# Side-chain changes in a minibinder against a bacterial lysophospholipase L1-like esterase

The surface that the binder covers on this bacterial lysophospholipase L1-like esterase consists mostly of loops, with a short stretch of helix, and mixes charged, polar and nonpolar side chains. The binder has 64 residues in two helices. All structures and outcomes described here are computed, with each design judged at its modelled interface, and none is measured.

Target sequence: MTRIMPIGDSITEGGSTFVTYRVPLAEKLAKAGYQAEFVGSRQSFGLRHEGYGGKNAEFLAATVPANFQKFPAEVVLIHAGHNHFVEEKPVAGILAATESLITALRTIDPKVVVLLAQVIPAGKLPKYAYIPELNVGLAALAKRLKVIGVDQATGFDWHTDTIADHVHPNAQGAEKLALRWFDALQRVVERR

Starting binder: MTVEEGAVLKSDLQDAISYYEFKIRKNGATKYTEEALKLLRKLYKIVEKFLEEEAEKEKRRRRQ

A model of the two together, with the target as the first chain:
Amino acid sequence: MTRIMPIGDSITEGGSTFVTYRVPLAEKLAKAGYQAEFVGSRQSFGLRHEGYGGKNAEFLAATVPANFQKFPAEVVLIHAGHNHFVEEKPVAGILAATESLITALRTIDPKVVVLLAQVIPAGKLPKYAYIPELNVGLAALAKRLKVIGVDQATGFDWHTDTIADHVHPNAQGAEKLALRWFDALQRVVERR
Amino acid sequence: MTVEEGAVLKSDLQDAISYYEFKIRKNGATKYTEEALKLLRKLYKIVEKFLEEEAEKEKRRRRQ
């Protein structure tokens, strides 16, 4: 049984009006015969997670390591970087927090496999205009830390893949996220 | 209010909350910015509850 901890914000947690990728991802893993379960301190849609709606990478860095000790996982999925304004110039802070989070998880379990997403683009411009720069940094960070980068941004179109707020995934967007996670997980999780 | 209007409003309230949080970090809090932020958070929860209730109603319709 491979334990997978989904870490992030509302895109990981889900909500009453939008879909979390965790649902279609769980379905894909089960249909493909993987012995996998989602773990975390929180639960929604019948699936555990470490997603925190409205919170940023800095919050995750401060909160998740303690919960990772309580709910250990062999694999973590990190999708974080929303919940900032471009005017904050937030890229450096998000990257520092993400590195701090990964370092803390590896201190707790040196064998943990980390999948680090370049995050989905969003509308509500100019608020989210920092995301392309962030994604360049996240790709470089994954390489530097020797963790697995997962490109969730390319091919995600906020005009068609989000609900009316142009930020949170609809069913089509959640499917795209799930497929990219699933593809990456097949390379790190063995079948029975 | 429709579910679509509620989803957009929830997102706009989150933006307003985030903006006040940013300004407080940059410039410090005042009595008025603290009270505005408290009000925005309250409104956010009201909209969130509305959306949760509407989603529960829709689940019941689909089961029939």

Each trial is compared with the parent sequence, the best design up to that point. Changes always refer to binder positions.

## Trial 1: S to L at position 11, D to P at position 12, D to E at position 15

On the first helix, S11 hydrogen-bonds to the target's K124 and touches D165, D12 forms a salt bridge with K124, and D15 pairs with both K124 and K127. Predicted affinity is much lower, and the parent stays. No reliable binding mode emerges. Proline may disrupt the helix, though its effect cannot be separated from the others.

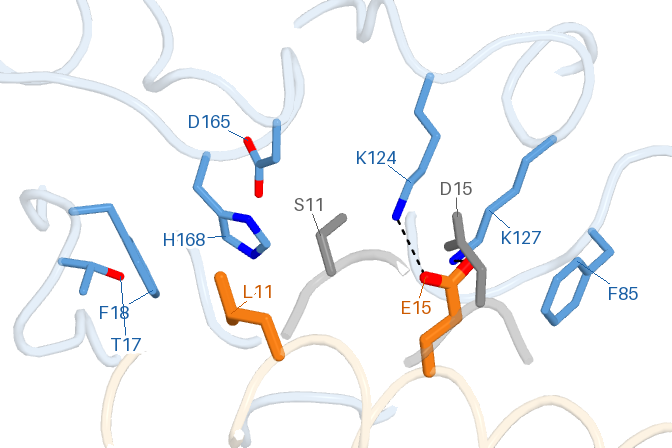
D to E at position 15 and S to L at position 11 near target K124, K127 and D165, with old side chains gray, new ones orange and target residues blue. Here and below, any dashes link polar atoms that lie close in one sampled model; a bond that most other predictions lack is treated as absent in the text.

## Trial 2: S to D at position 11, F to W at position 22

S11 lies against the target's K124 and D165, while F22, farther along the helix, rests on E88. The pair is predicted to be advantageous and is carried forward. D11 forms a salt bridge with K124, despite the nearby like charge of D165, and the larger W22 covers E87 as well as E88. Either change could account for the gain.

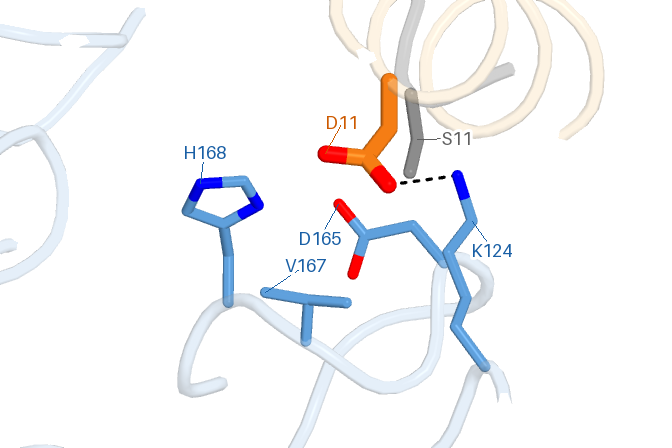
S to D at position 11, with target K124 and D165.

## Trial 3: D to P at position 15, L to F at position 51, E to A at position 52

D15 engages both target lysines; on the second helix, L51 touches the target's T17 and E52 grazes S16. The variant ranks far worse and is discarded. Its placement on the target is uncertain, plausibly because proline removes the salt bridges and strains the helix.

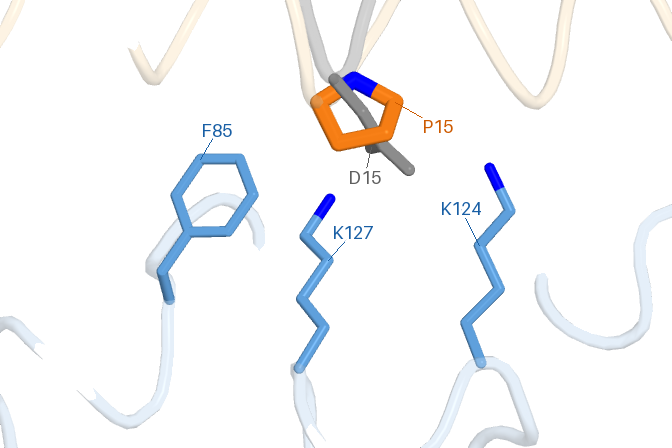
D to P at position 15, overlaid on the parent's pose, with target F85, K124 and K127.

## Trial 4: D to Q at position 12

D12 forms a salt bridge with the target's K124. This change is computed to be unfavorable, so the aspartate remains. Neutral Q12 hardly reaches the lysine, suggesting that the charge pair matters.

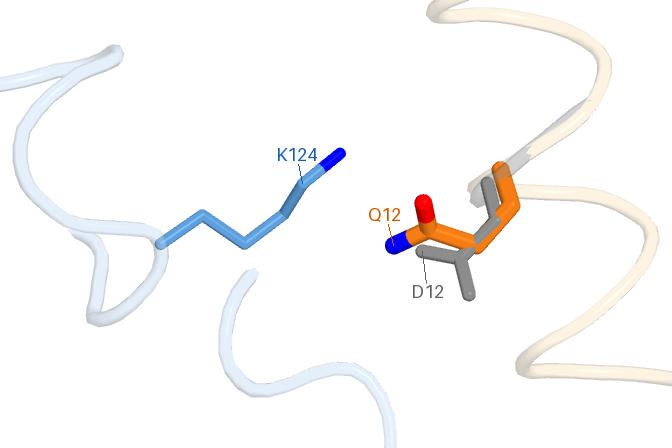
D to Q at position 12, with target K124.

## Trial 5: A to T at position 7, Y to R at position 19, A to G at position 55

A7 touches the target's T17, Y19 lies against F85, and A55 skims S16. Predicted affinity is lower, and the parent is kept. T7 now meets target I163, A164 and D165, and R19 adds a salt bridge to E87, but G55 loses contact and D15 loses its bridge to K124. That lost bridge, or glycine's poor helix propensity, may outweigh the additions.

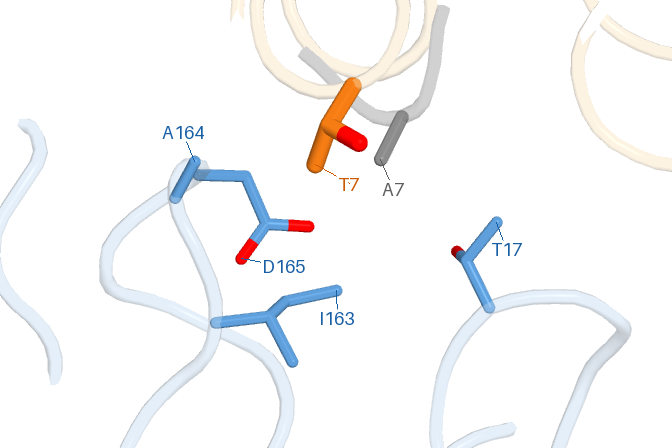
A to T at position 7, with target T17, I163, A164 and D165.

## Trial 6: E to I at position 4, E to A at position 52

E4 rests against the target's A164, and E52 lies at the fringe of S16. Together the changes are predicted to be strongly damaging, and neither is kept. I4 makes only slight contact with A164, while A52 still grazes S16. These small differences do not explain so large a loss.

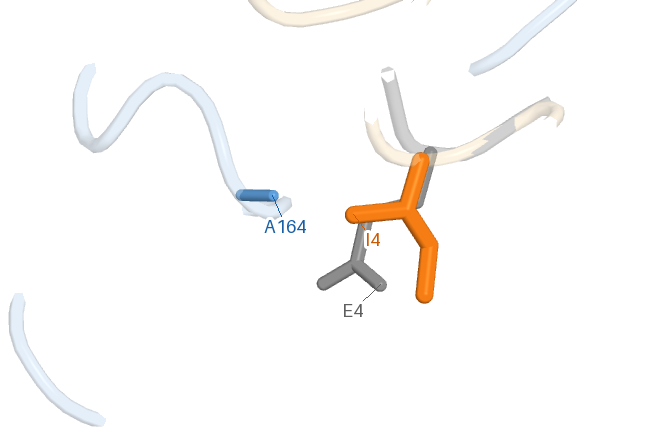
E to I at position 4, with target A164.

## Trial 7: D to Y at position 15

D15 bridges the target's K124 and K127. The tyrosine variant ranks far worse and is dropped. Y15 touches F85 and K127 and hydrogen-bonds to E87, while the binder's A7 and W22 lose contact with T17 and E87, respectively. A bulky neutral ring apparently cannot replace the carboxylate, even though D11 picks up a bridge to K127.

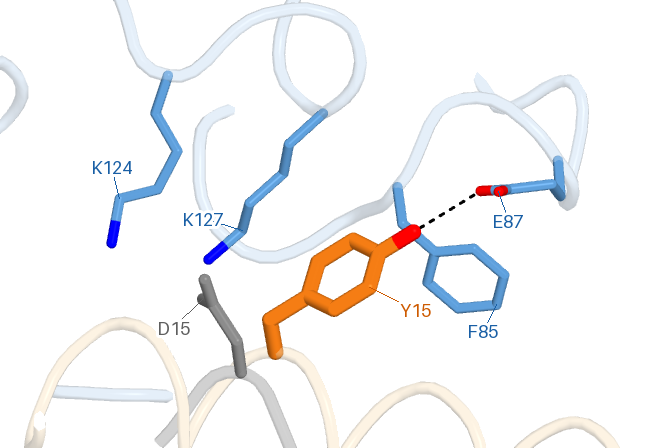
D to Y at position 15, with target F85, E87, K124 and K127.

## Trial 8: D to S at position 11, D to N at position 12, L to K at position 51

D11 and D12 both pair with the target's K124, and L51 contacts T17. Predicted affinity is far lower, leaving the parent in place. The model finds no dependable arrangement for the complex. Removing acids while adding a lysine probably suits this lysine-bearing surface poorly.

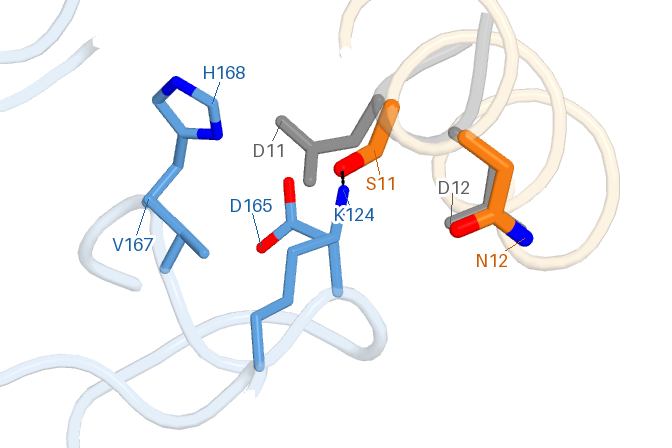
D to S at position 11 and D to N at position 12, with target K124 and D165.

## Trial 9: V to M at position 8, D to G at position 15, S to L at position 18

V8 touches the target's A164, D15 holds both lysines, and S18 just reaches F85. The combination is computed to be highly unfavorable and is set aside. M8 keeps the A164 contact and L18 spreads across target N83, H84 and F85, but G15 only brushes K127. Given trial 7, losing D15 is the likeliest cause.

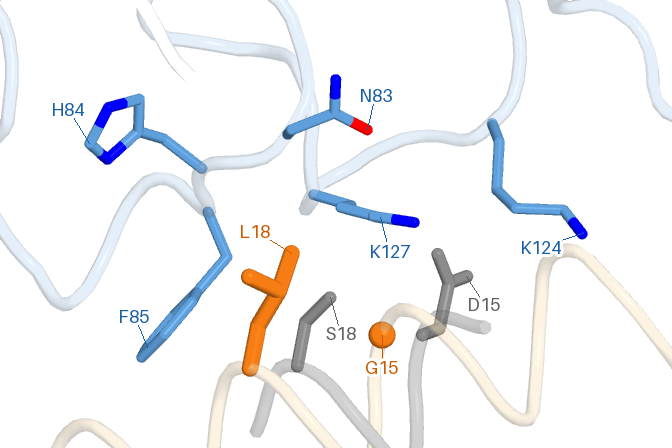
D to G at position 15 and S to L at position 18, with target N83, H84, F85, K124 and K127.

## Trial 10: S to Q at position 18

The short S18 makes only marginal contact with the target's F85. With glutamine, predicted affinity is higher, and this design becomes the parent sequence. Q18 hydrogen-bonds to target N83, K127 and the backbone of G54, and lies against N83 and F85. Its longer side chain and amide, both donor and acceptor, seem to reach polar partners that serine cannot.

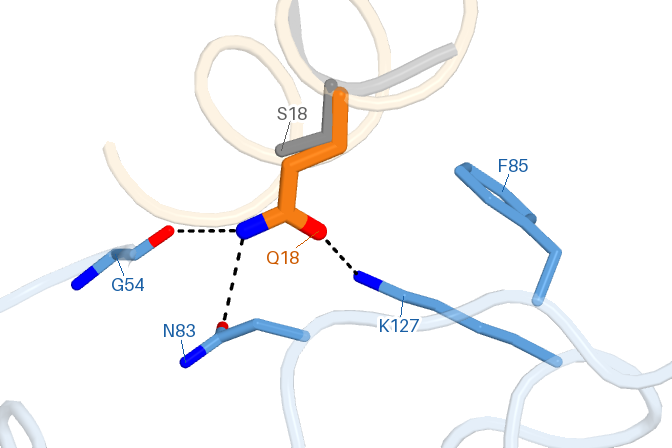
S to Q at position 18, with target G54, N83, F85 and K127.

## Trial 11: D to T at position 11, R to K at position 62

D11 pairs with the target's K124 but sits close to the acidic D165; R62 has no lasting target contact. The changes are predicted to be tolerated, with no clear gain, so the parent stands. T11 touches both target residues and hydrogen-bonds to D165, while K62 stays off the interface. The new bond and relief of charge repulsion may offset the lost salt bridge.

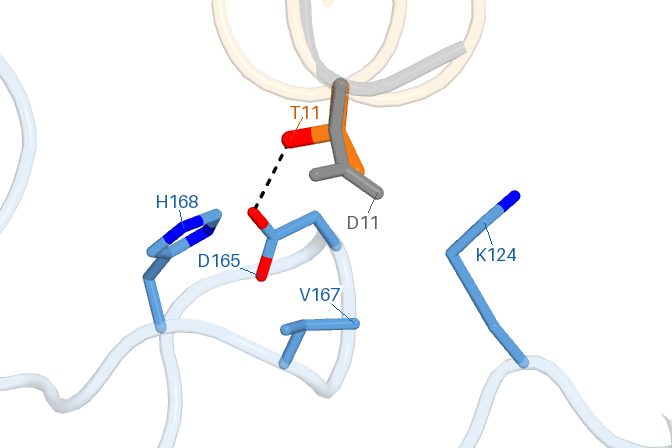
D to T at position 11, with target K124 and D165.

## Trial 12: D to N at position 12, R to P at position 25

D12 and R25 form salt bridges with the target's K124 and E88, respectively. This variant ranks worse and is not retained. N12 keeps a hydrogen bond to K124, and P25 loses touch with the target. The result agrees with a preference for charge at position 12, although the proline could also be responsible.

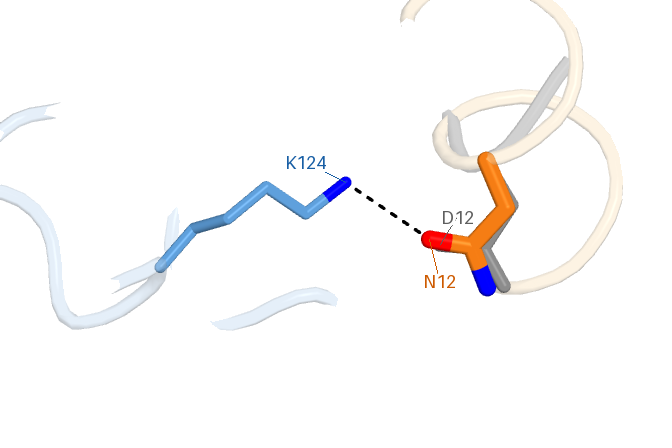
D to N at position 12, with target K124.

## Trial 13: Q to M at position 14, E to V at position 53, A to V at position 55

Q14 lies against the target's G54, E53 makes no steady contact, and A55 grazes S16. The set is computed to be favorable and enters the parent sequence. M14 stays against G54, V53 remains off the interface, and V55 lightly touches S16 and T17. Added nonpolar surface may help, but these similar contacts single out no cause.

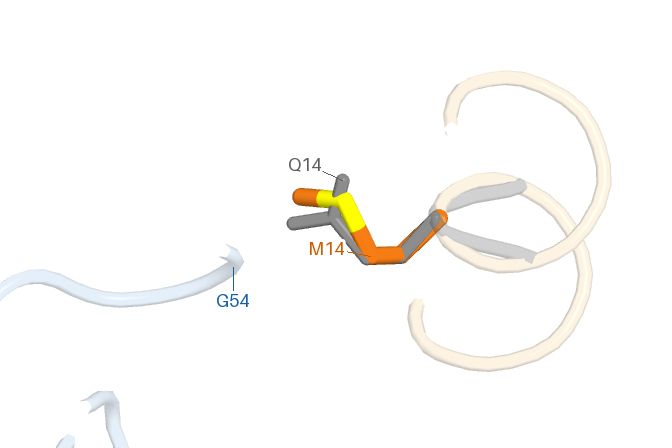
Q to M at position 14, with target G54.

## Trial 14: Q to W at position 18

Q18 hydrogen-bonds to the target's G54, N83 and K127 and touches F85. Tryptophan is predicted to be severely damaging, and glutamine stays. W18 retains only the F85 contact, implying that aromatic bulk cannot substitute for the polar network.

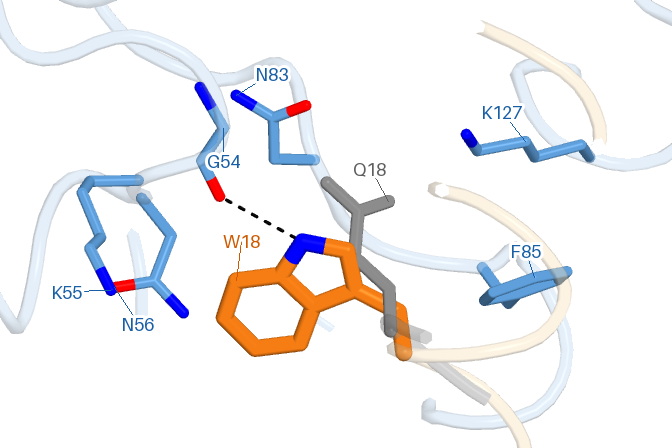
Q to W at position 18, with target G54, N83, F85 and K127.

## Trial 15: M to K at position 14, Y to Q at position 19, L to S at position 51

M14, Y19 and L51 rest on the target's G54, F85 and T17, respectively. Predicted affinity is much lower, and the parent is retained. K14 and Q19 keep the same partners, while S51 only skims S16 and T17. Reduced nonpolar contact or the added positive charge could each contribute.

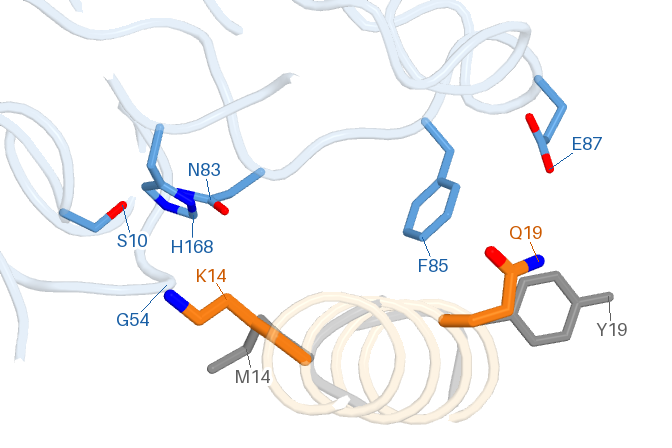
M to K at position 14 and Y to Q at position 19, with target G54, N83 and F85.

## The final design

The best design comes from trial 13. It carries D11, M14, Q18, W22, V53 and V55, ranks far better than the start, and has a confidently predicted interface.

Final binder: MTVEEGAVLKDDLMDAIQYYEWKIRKNGATKYTEEALKLLRKLYKIVEKFLEVEVEKEKRRRRQ

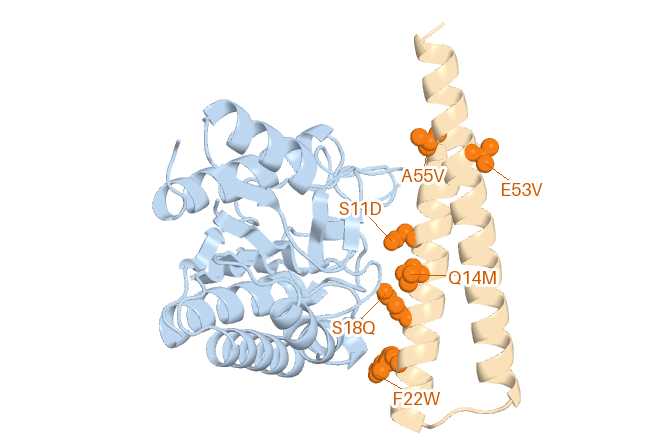
The final complex, with the target pale blue, the binder pale orange and side chains that differ from the start as orange spheres.

## What this target wants from a binder

The predictions favor a first helix that presents aspartates at positions 12 and 15 to the target's K124 and K127, and glutamine at position 18 to G54, N83 and K127. Single changes support each of these choices. Position 11, between target K124 and D165, accepts aspartate or threonine.

The models also favor nonpolar or aromatic contacts around this polar center: binder M14 against G54, Y19 against F85, W22 over E87 and E88, and L51 against T17. Binder E4 and V8 meet A164, and A7 meets T17. These preferences are less certain because none was tested alone.

The predictions argue against neutralizing positions 12 or 15, placing tyrosine at 15 or tryptophan at 18, and, more tentatively, introducing proline or glycine into the helices.